# Fitting a minibinder to an MbcA/ParS/Xre antitoxin

An arginine, with its long, positively charged side chain, stands on a helix beside a tyrosine at the site explored here. The target is an MbcA/ParS/Xre antitoxin family protein from Oceanospirillales, possibly a single domain of it, and the binder has 93 residues.

Target sequence: MTSTNAREVPDEALVLGTAIANLRPLLDLTHAELHKIIGRDRKTIARSGIEPASPSGQLATLLIRVYRSAHVLMGDDNGVIHWLNTRNKAFGRQPKELLFTTQGLVSVVSYLDAHRGKV

Starting binder: SSYGELEMPAEEIARLTQRAAELVNRMNAGPEPTPEQVAEAREVKAIILDSLAPEDRAKLEKHLAGSSPRDLANFLVAFLAQQALEKRAREAQ

Modelled complex:
Amino acid sequence: MTSTNAREVPDEALVLGTAIANLRPLLDLTHAELHKIIGRDRKTIARSGIEPASPSGQLATLLIRVYRSAHVLMGDDNGVIHWLNTRNKAFGRQPKELLFTTQGLVSVVSYLDAHRGKV
Amino acid sequence: SSYGELEMPAEEIARLTQRAAELVNRMNAGPEPTPEQVAEAREVKAIILDSLAPEDRAKLEKHLAGSSPRDLANFLVAFLAQQALEKRAREAQ
């Protein structure tokens, strides 16, 4: 199938872009904050999506994992936002603050994975 | 992943992800989900559950029990996106 055919199979990059756009408010992020985290601005995401294998795609994948894992532990969308914005003793700060560096983002994912499967 | 792997082709997961994301956009356009939007969220959920192994289906169904339609749709987009990414990575091995 070429790009001029019917939309039988969506472009993988555009699908990820759509998913991350939906995710942004669920993590209580502004457009500027999301841009800072994954290195890809709002207009580029809307127009071209996010290639999954790119650096931005790998960071977007981690953000999706934060939401999914926090949702499992917290029960619902309000619980996820509350958790992100509440000081956590394990981090000494709000978990949302950690999302703004790659090291911090990985730390949040690791924390959630540990508490979801092995706590 | 927490809920196993969907037993469907990656391209079908991508179509379902786009469908769920468009549903979320429609839900966000109004103050309350319409009955048609609620039914579509439940249909997407059912497709997902039917494509999981029994033990994974039971875990996901329990987690999603009692979810509002909006909460359900939001979770399904993220769940499907992650499933698509994981399946593409396995196929690339």

All structures and changes in binding come from computational prediction, with nothing measured at the bench. Each trial makes one or two replacements in the template, meaning the best binder so far, and is judged against it.

## The face of binder helix 4

Problem 1. Would you expect L85E to destabilise the complex?

Solution. Yes, the complex is predicted to be less stable. Binder Leu85, in helix 4, rests against target Leu16, Pro52 and Thr61. Glutamate keeps only Thr61, although binder Ala81 now meets target Ile64. A charged group probably suits this largely nonpolar patch poorly.

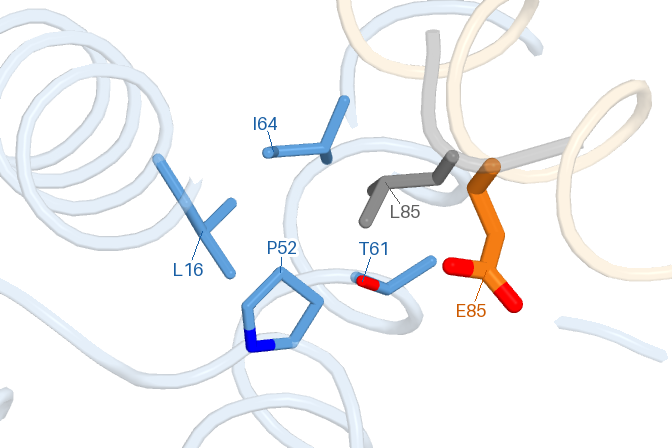
L85E beside target Leu16, Pro52, Thr61 and Ile64, with the old side chain gray, the new one orange and target residues blue. The close-ups each come from a single predicted structure, whose polar contacts are dashed; the text goes by what most predictions agree on, which may be fewer bonds.

Problem 2. Do A78E and Q82E together tend to improve or spoil binding?

Solution. They are predicted to spoil it badly. In the template's helix 4, Ala78 touches target Tyr67 and Gln82 hydrogen-bonds to target Arg68. The variant has no reliable placement. Burying a charge at 78 could be costly, but this trial cannot separate the replacements.

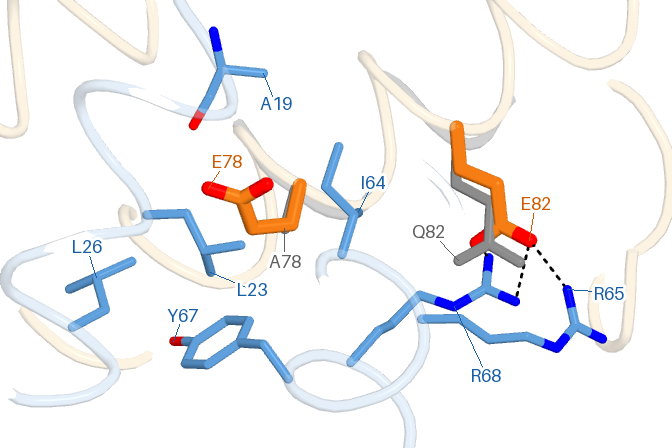
A78E and Q82E with target Leu23, Arg65, Tyr67 and Arg68.

## Helix 1, the N-terminal loop and their helix 4 neighbours

Problem 3. Does the V24N, F75M variant bind more tightly than the template?

Solution. No, far less tightly, by prediction. In binder helix 1, Asn24 hydrogen-bonds to target Asn22, where valine simply packed. In helix 4, Met75 touches target His71 as phenylalanine did. Both partners remain, so the contacts leave the drop unexplained.

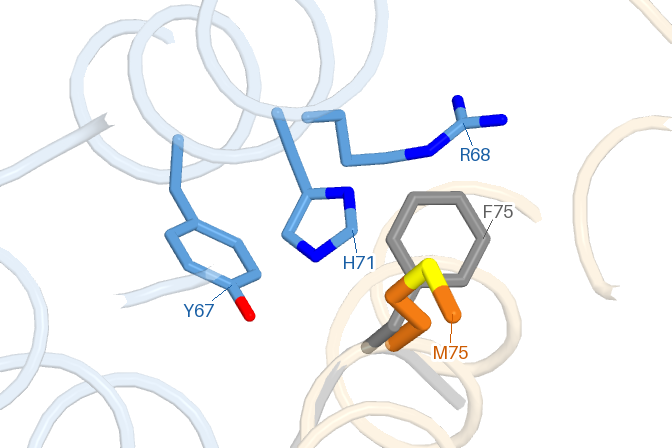
F75M near target Tyr67, Arg68 and His71.

Problem 4. Categorise S2A with V77I: affinity-enhancing, affinity-reducing or affinity-neutral.

Solution. Affinity-neutral, as modelled. In the binder's N-terminal loop, Ala2 gives up serine's hydrogen bond to target Arg116. In helix 4, Ile77 keeps target Ala19 and also reaches Asn22. Gains and losses may cancel, or each may matter little. The template stays.

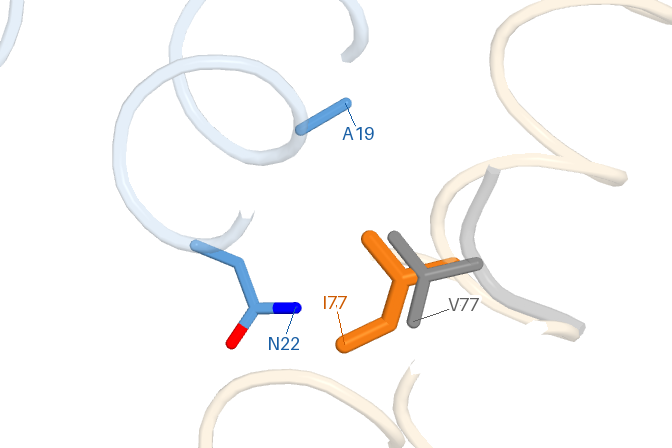
V77I beside target Ala19 and Asn22.

Problem 5. Would you expect V24A with D71K to destabilise the complex?

Solution. Yes, the predicted destabilisation is severe. Binder Val24 normally touches target Asn22, while binder Asp71, in helix 4, lies against target Asp76 and Asp77. Lysine looks like a cure for that like-charge pairing, yet the variant finds no dependable position. Either replacement could be responsible.

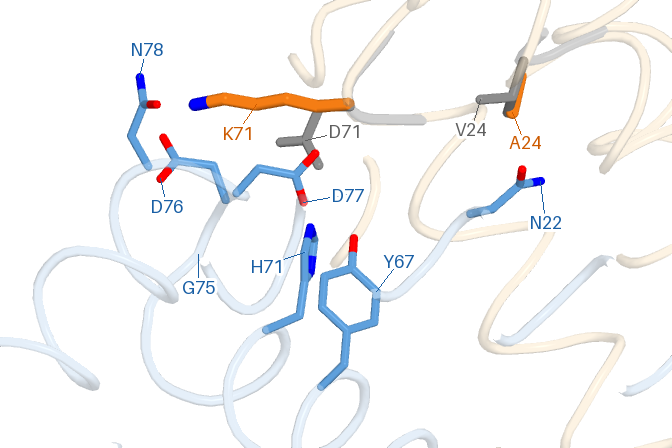
D71K and V24A laid onto the template's pose, near target Asn22, Asp76 and Asp77.

Problem 6. Are T17A and A21L likely to help or harm binding?

Solution. They are expected to harm it greatly. Both lie in binder helix 1. Ala17 nearly loses threonine's contact with target Val15, while Leu21 presses on target Thr18, which alanine only grazed. Lost packing, added crowding or both may contribute.

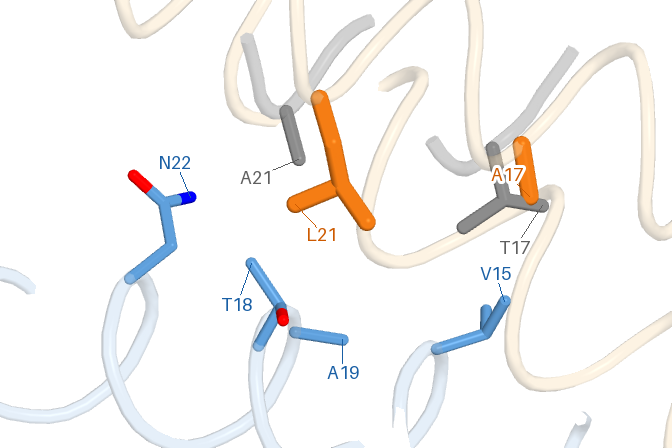
A21L and T17A facing target Val15, Thr18, Ala19 and Asn22.

Problem 7. Does the A21P, L85Y variant hold the target more tightly?

Solution. No, predicted binding is much weaker, and the arrangement of the complex is uncertain. Proline can disrupt binder helix 1, and tyrosine may be too large for leucine's place against target Leu16, Pro52 and Thr61. Neither explanation is tested alone.

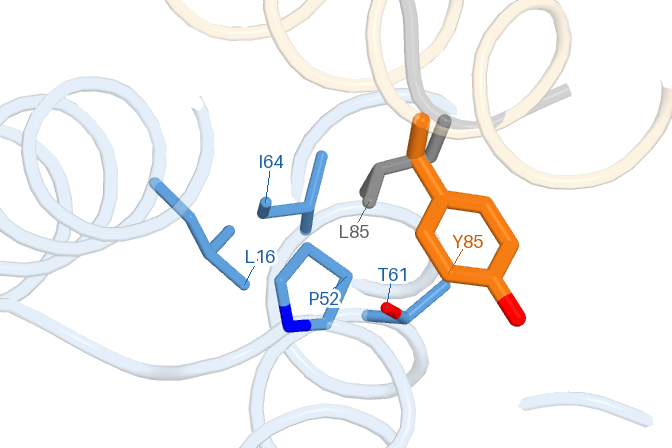
L85Y laid onto the template's pose, beside target Leu16, Pro52, Thr61 and Ile64.

Problem 8. Is A81V affinity-enhancing, affinity-reducing or affinity-neutral?

Solution. Strongly affinity-reducing, in the prediction. Binder Ala81, in helix 4, just brushes target Ala19 and Ile64. Valine packs against Ile64, but binder Leu85 loses target Leu16. The branched side chain may wedge the helices apart, a cost that a new hydrogen bond from the backbone of binder Ala21 to target Asn22 does not offset.

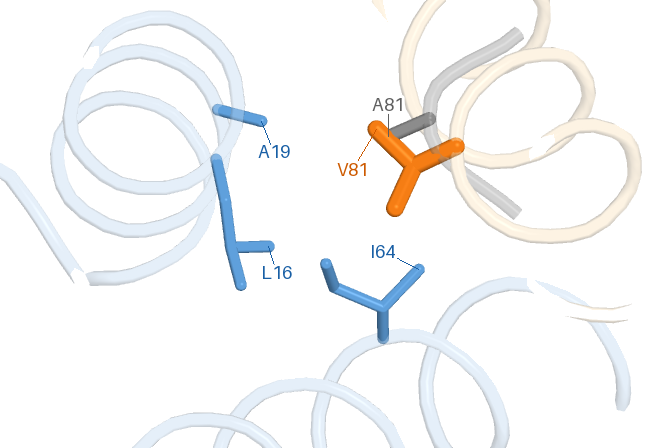
A81V among target Leu16, Ala19 and Ile64.

Problem 9. Would you expect S2T to destabilise the complex?

Solution. No, computed stability stays about the same. Threonine retains serine's hydroxyl, along with its hydrogen bond and packing to target Arg116. The binder's loop seems to have room for the extra methyl group. The template is unchanged.

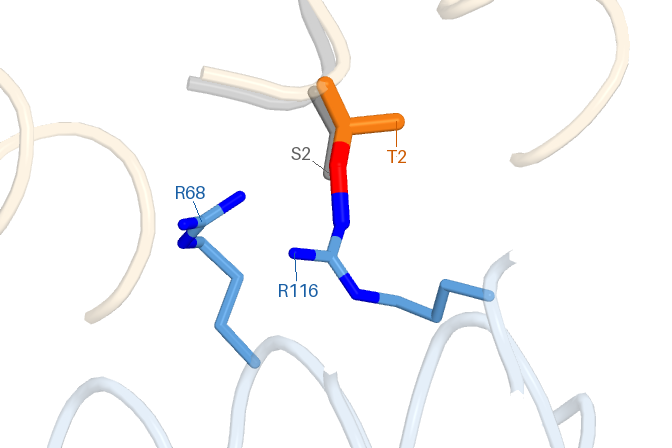
S2T near target Arg68 and Arg116.

Problem 10. Does D71R tend to improve or spoil binding?

Solution. It is predicted to spoil it severely. Binder Asp71 sits against target Asp76 and Asp77, but with arginine there the binder cannot be placed with confidence. Together with the lysine trial, this suggests that the aspartate's short reach or local geometry matters more than charge matching.

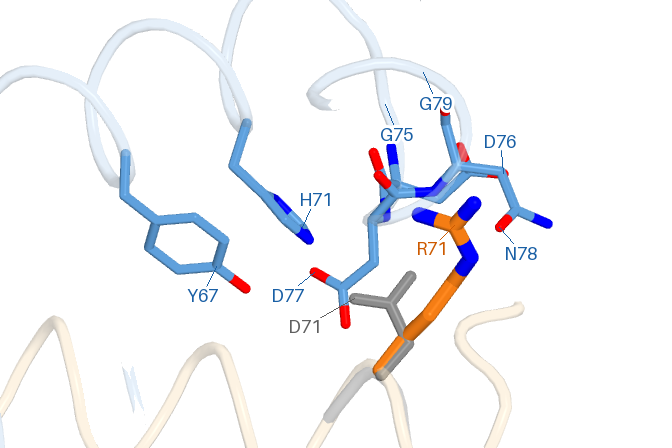
D71R laid onto the template's pose, near target His71, Asp76 and Asp77.

Problem 11. Does the A21H variant bind more tightly than the template?

Solution. No, it is expected to bind far less tightly. Histidine leans on target Thr18, which alanine hardly reached, and binder Arg15 loses its contact with target Pro10. As with leucine, extra bulk here may nudge helix 1 out of place.

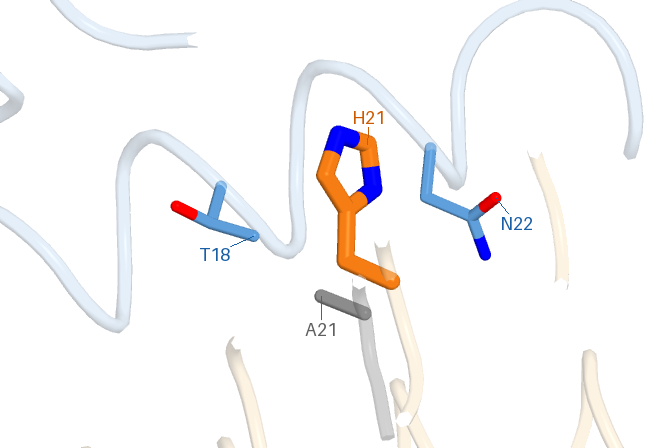
A21H beside target Thr18 and Asn22.

## Around target Tyr67 and Arg68

Problem 12. Categorise E11L with A78L: enhancing, reducing or neutral for affinity.

Solution. Predicted to be affinity-reducing. Binder Leu11, in helix 1, touches target Val9 as glutamate did. Binder Leu78 reaches beyond target Tyr67 to Ala19, Leu23 and Ile64. Meanwhile, binder Arg15, Val77 and Leu85 lose target Pro10, Ala19 and Thr61, respectively. Filling the pocket may shift the binder, though E11L could share the blame.

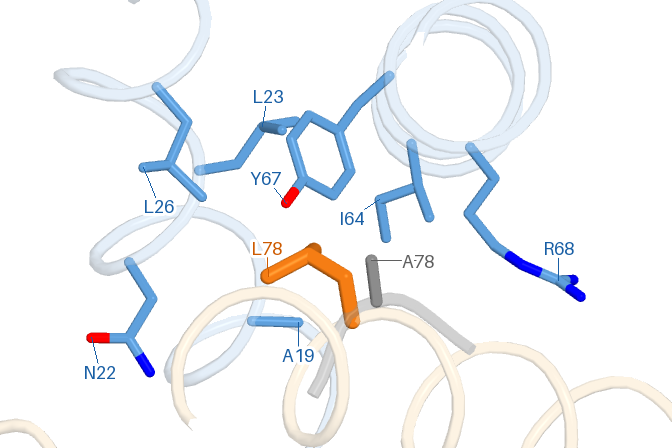
A78L among target Ala19, Leu23, Ile64 and Tyr67.

Problem 13. Would you expect L76M with Q82S to destabilise the complex?

Solution. No, modelled stability hardly changes. Binder position 76, in helix 4, makes no lasting target contact with either side chain. Ser82 preserves glutamine's hydrogen bond and packing with target Arg68, so a shorter polar group apparently suffices. Neither replacement is kept.

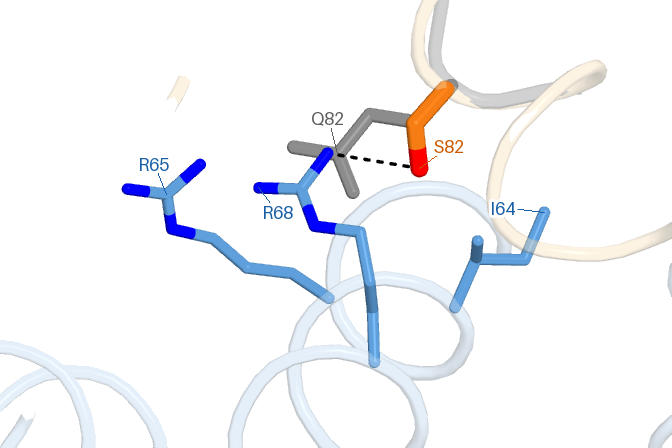
Q82S near target Ile64, Arg65 and Arg68.

Problem 14. Are V24A and N74R likely to improve or spoil binding?

Solution. They spoil predicted binding badly. Binder Asn74, in helix 4, packs against target Leu26 and hydrogen-bonds to target Asp77, while binder Val24 touches target Asn22. The variant yields no trustworthy arrangement. Arginine may be too long for asparagine's role, but the loss of valine could also matter.

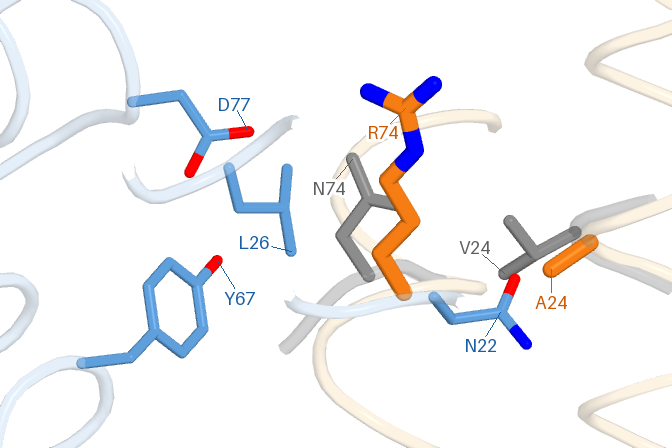
N74R and V24A with target Asn22, Leu26, Tyr67 and Asp77.

Problem 15. Does the A78Q variant bind more tightly than the template?

Solution. Yes, tighter binding is predicted, and this variant becomes the template. Alanine touched only target Tyr67. Glutamine adds packing with target Ala19 and Leu23 and hydrogen-bonds to the Ala19 backbone, though binder Arg15 slips off target Pro10. Its slender, neutral side chain seems to fill the pocket while satisfying a polar group, which leucine cannot do.

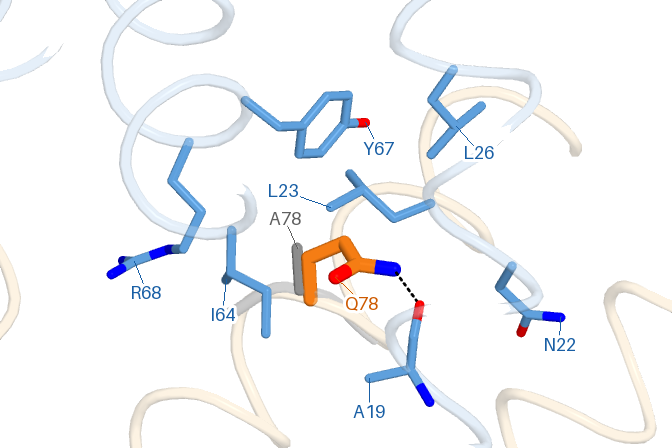
A78Q among target Ala19, Leu23 and Tyr67.

Problem 16. Is Q78F affinity-enhancing, affinity-reducing or affinity-neutral?

Solution. Sharply affinity-reducing, as computed. Phenylalanine spreads to target Asn22, Leu26, Ile64 and Arg68 but forfeits the backbone hydrogen bond to Ala19. Binder His63, in helix 3, also lets go of target His71. The ring probably overfills the pocket and disturbs the neighbouring interface.

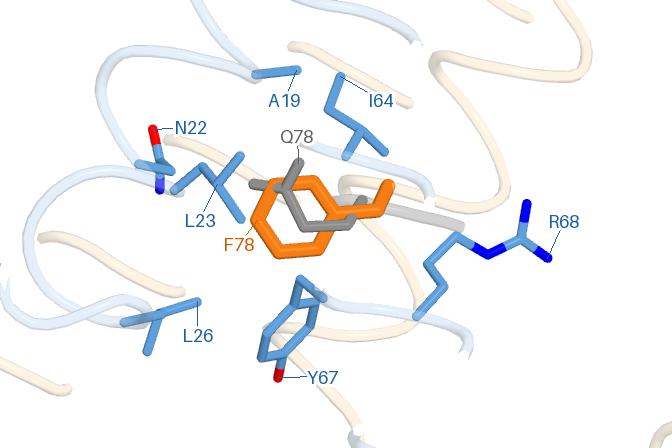
Q78F surrounded by target Ala19, Asn22, Leu23, Leu26, Ile64, Tyr67 and Arg68.

Problem 17. Would you expect Q18L with Q78A to destabilise the complex?

Solution. No, predicted stability is about the same. Ala78 retreats to touching target Tyr67 alone. In binder helix 1, Leu18 trades glutamine's hydrogen bond to target Thr18 for broader packing across Pro10, Leu14, Val15 and Thr18. Since Gln78 outperformed alanine earlier, Leu18 may be compensating. The template keeps both glutamines.

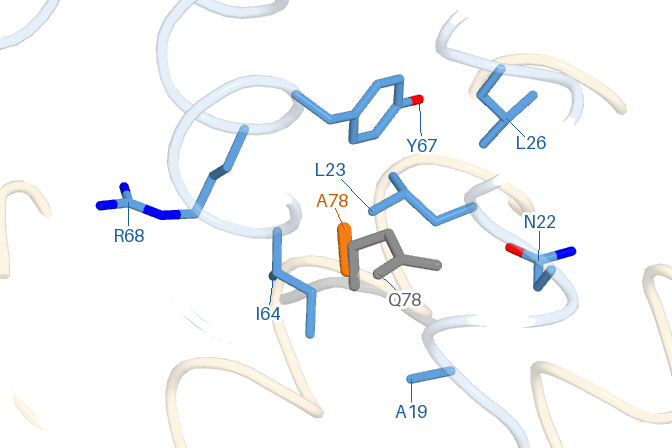
Q78A near target Ala19, Leu23 and Tyr67.

Problem 18. Do S2P and Q82E together tend to improve or spoil binding?

Solution. They are predicted to improve it, and both enter the template. Binder Ser2 only skims target Arg116 in the outgoing template, whereas proline rests on Arg116 and Arg68. Glu82 replaces a hydrogen bond to Arg68 with salt bridges to target Arg65 and Arg68, and binder Phe75 now meets Arg68 too. Charge pairing is a plausible benefit, but neither replacement earns the credit alone. The result also points towards Glu78 as the trouble in trial 2.

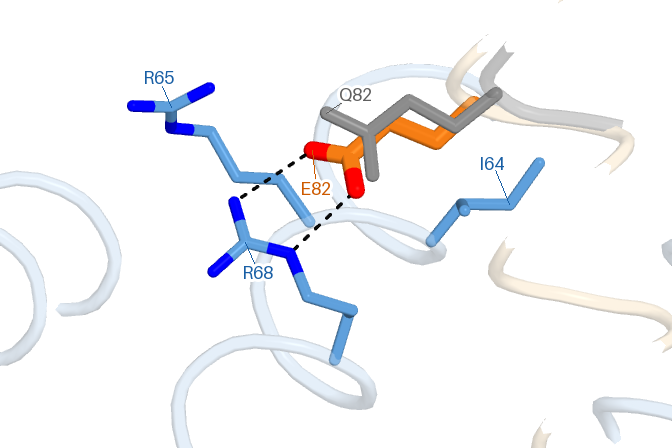
Q82E facing target Ile64, Arg65 and Arg68.

Problem 19. Does the A81G variant bind more tightly than the template?

Solution. No, less tightly, by prediction, so alanine stays. Glycine, like alanine, makes only glancing contact. However, binder Val77 moves from target Ala19 to Asn22, and binder Glu82 loses its salt bridge to target Arg65. Glycine's flexibility may loosen helix 4.

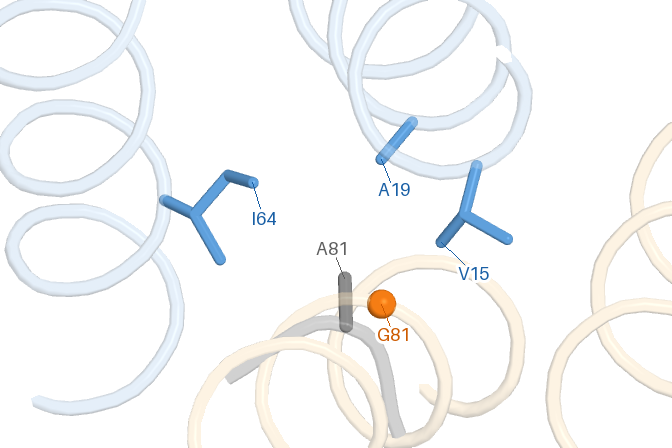
A81G near target Val15, Ala19 and Ile64.

## The whole interface

The best design carries S2P, A78Q and Q82E. It is predicted to bind far better than the start, with a confidently modelled interface.

Final binder: SPYGELEMPAEEIARLTQRAAELVNRMNAGPEPTPEQVAEAREVKAIILDSLAPEDRAKLEKHLAGSSPRDLANFLVQFLAEQALEKRAREAQ

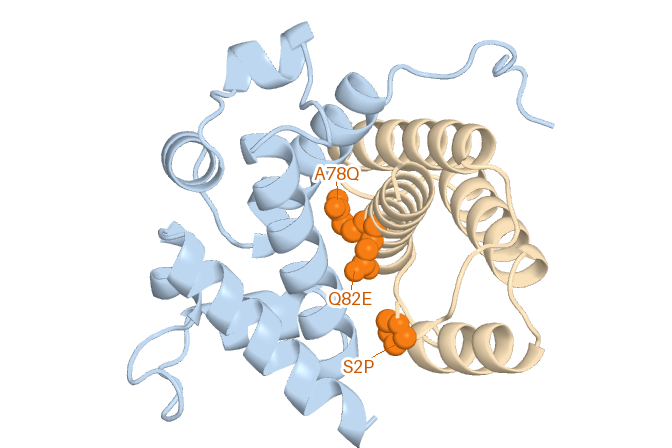
The final complex, with the target pale blue, the binder pale orange and the side chains that differ from the start shown as orange spheres.

The predictions favor an interface carried by binder helix 4. Position 78 does best with a neutral glutamine that packs against target Leu23 and Tyr67 and hydrogen-bonds to the Ala19 backbone. Position 85 suits leucine on the Leu16, Pro52 and Thr61 patch. An acid at 82, accepted together with Pro2, pairs with target Arg65 and Arg68. In the final model, binder Glu86 also pairs with target Arg65, and binder Arg88 with target Glu12 and Glu51.

They also favor alanine at binder positions 21 and 81, and Asp71 despite its acidic neighbours. Binder Thr17, Val24, Asn74 and Phe75 are prudent to keep, though each is changed only in a pair. The choices to avoid are bulk at 21, valine or glycine at 81, an aromatic ring at 78, a long basic side chain at 71 and glutamate at 85.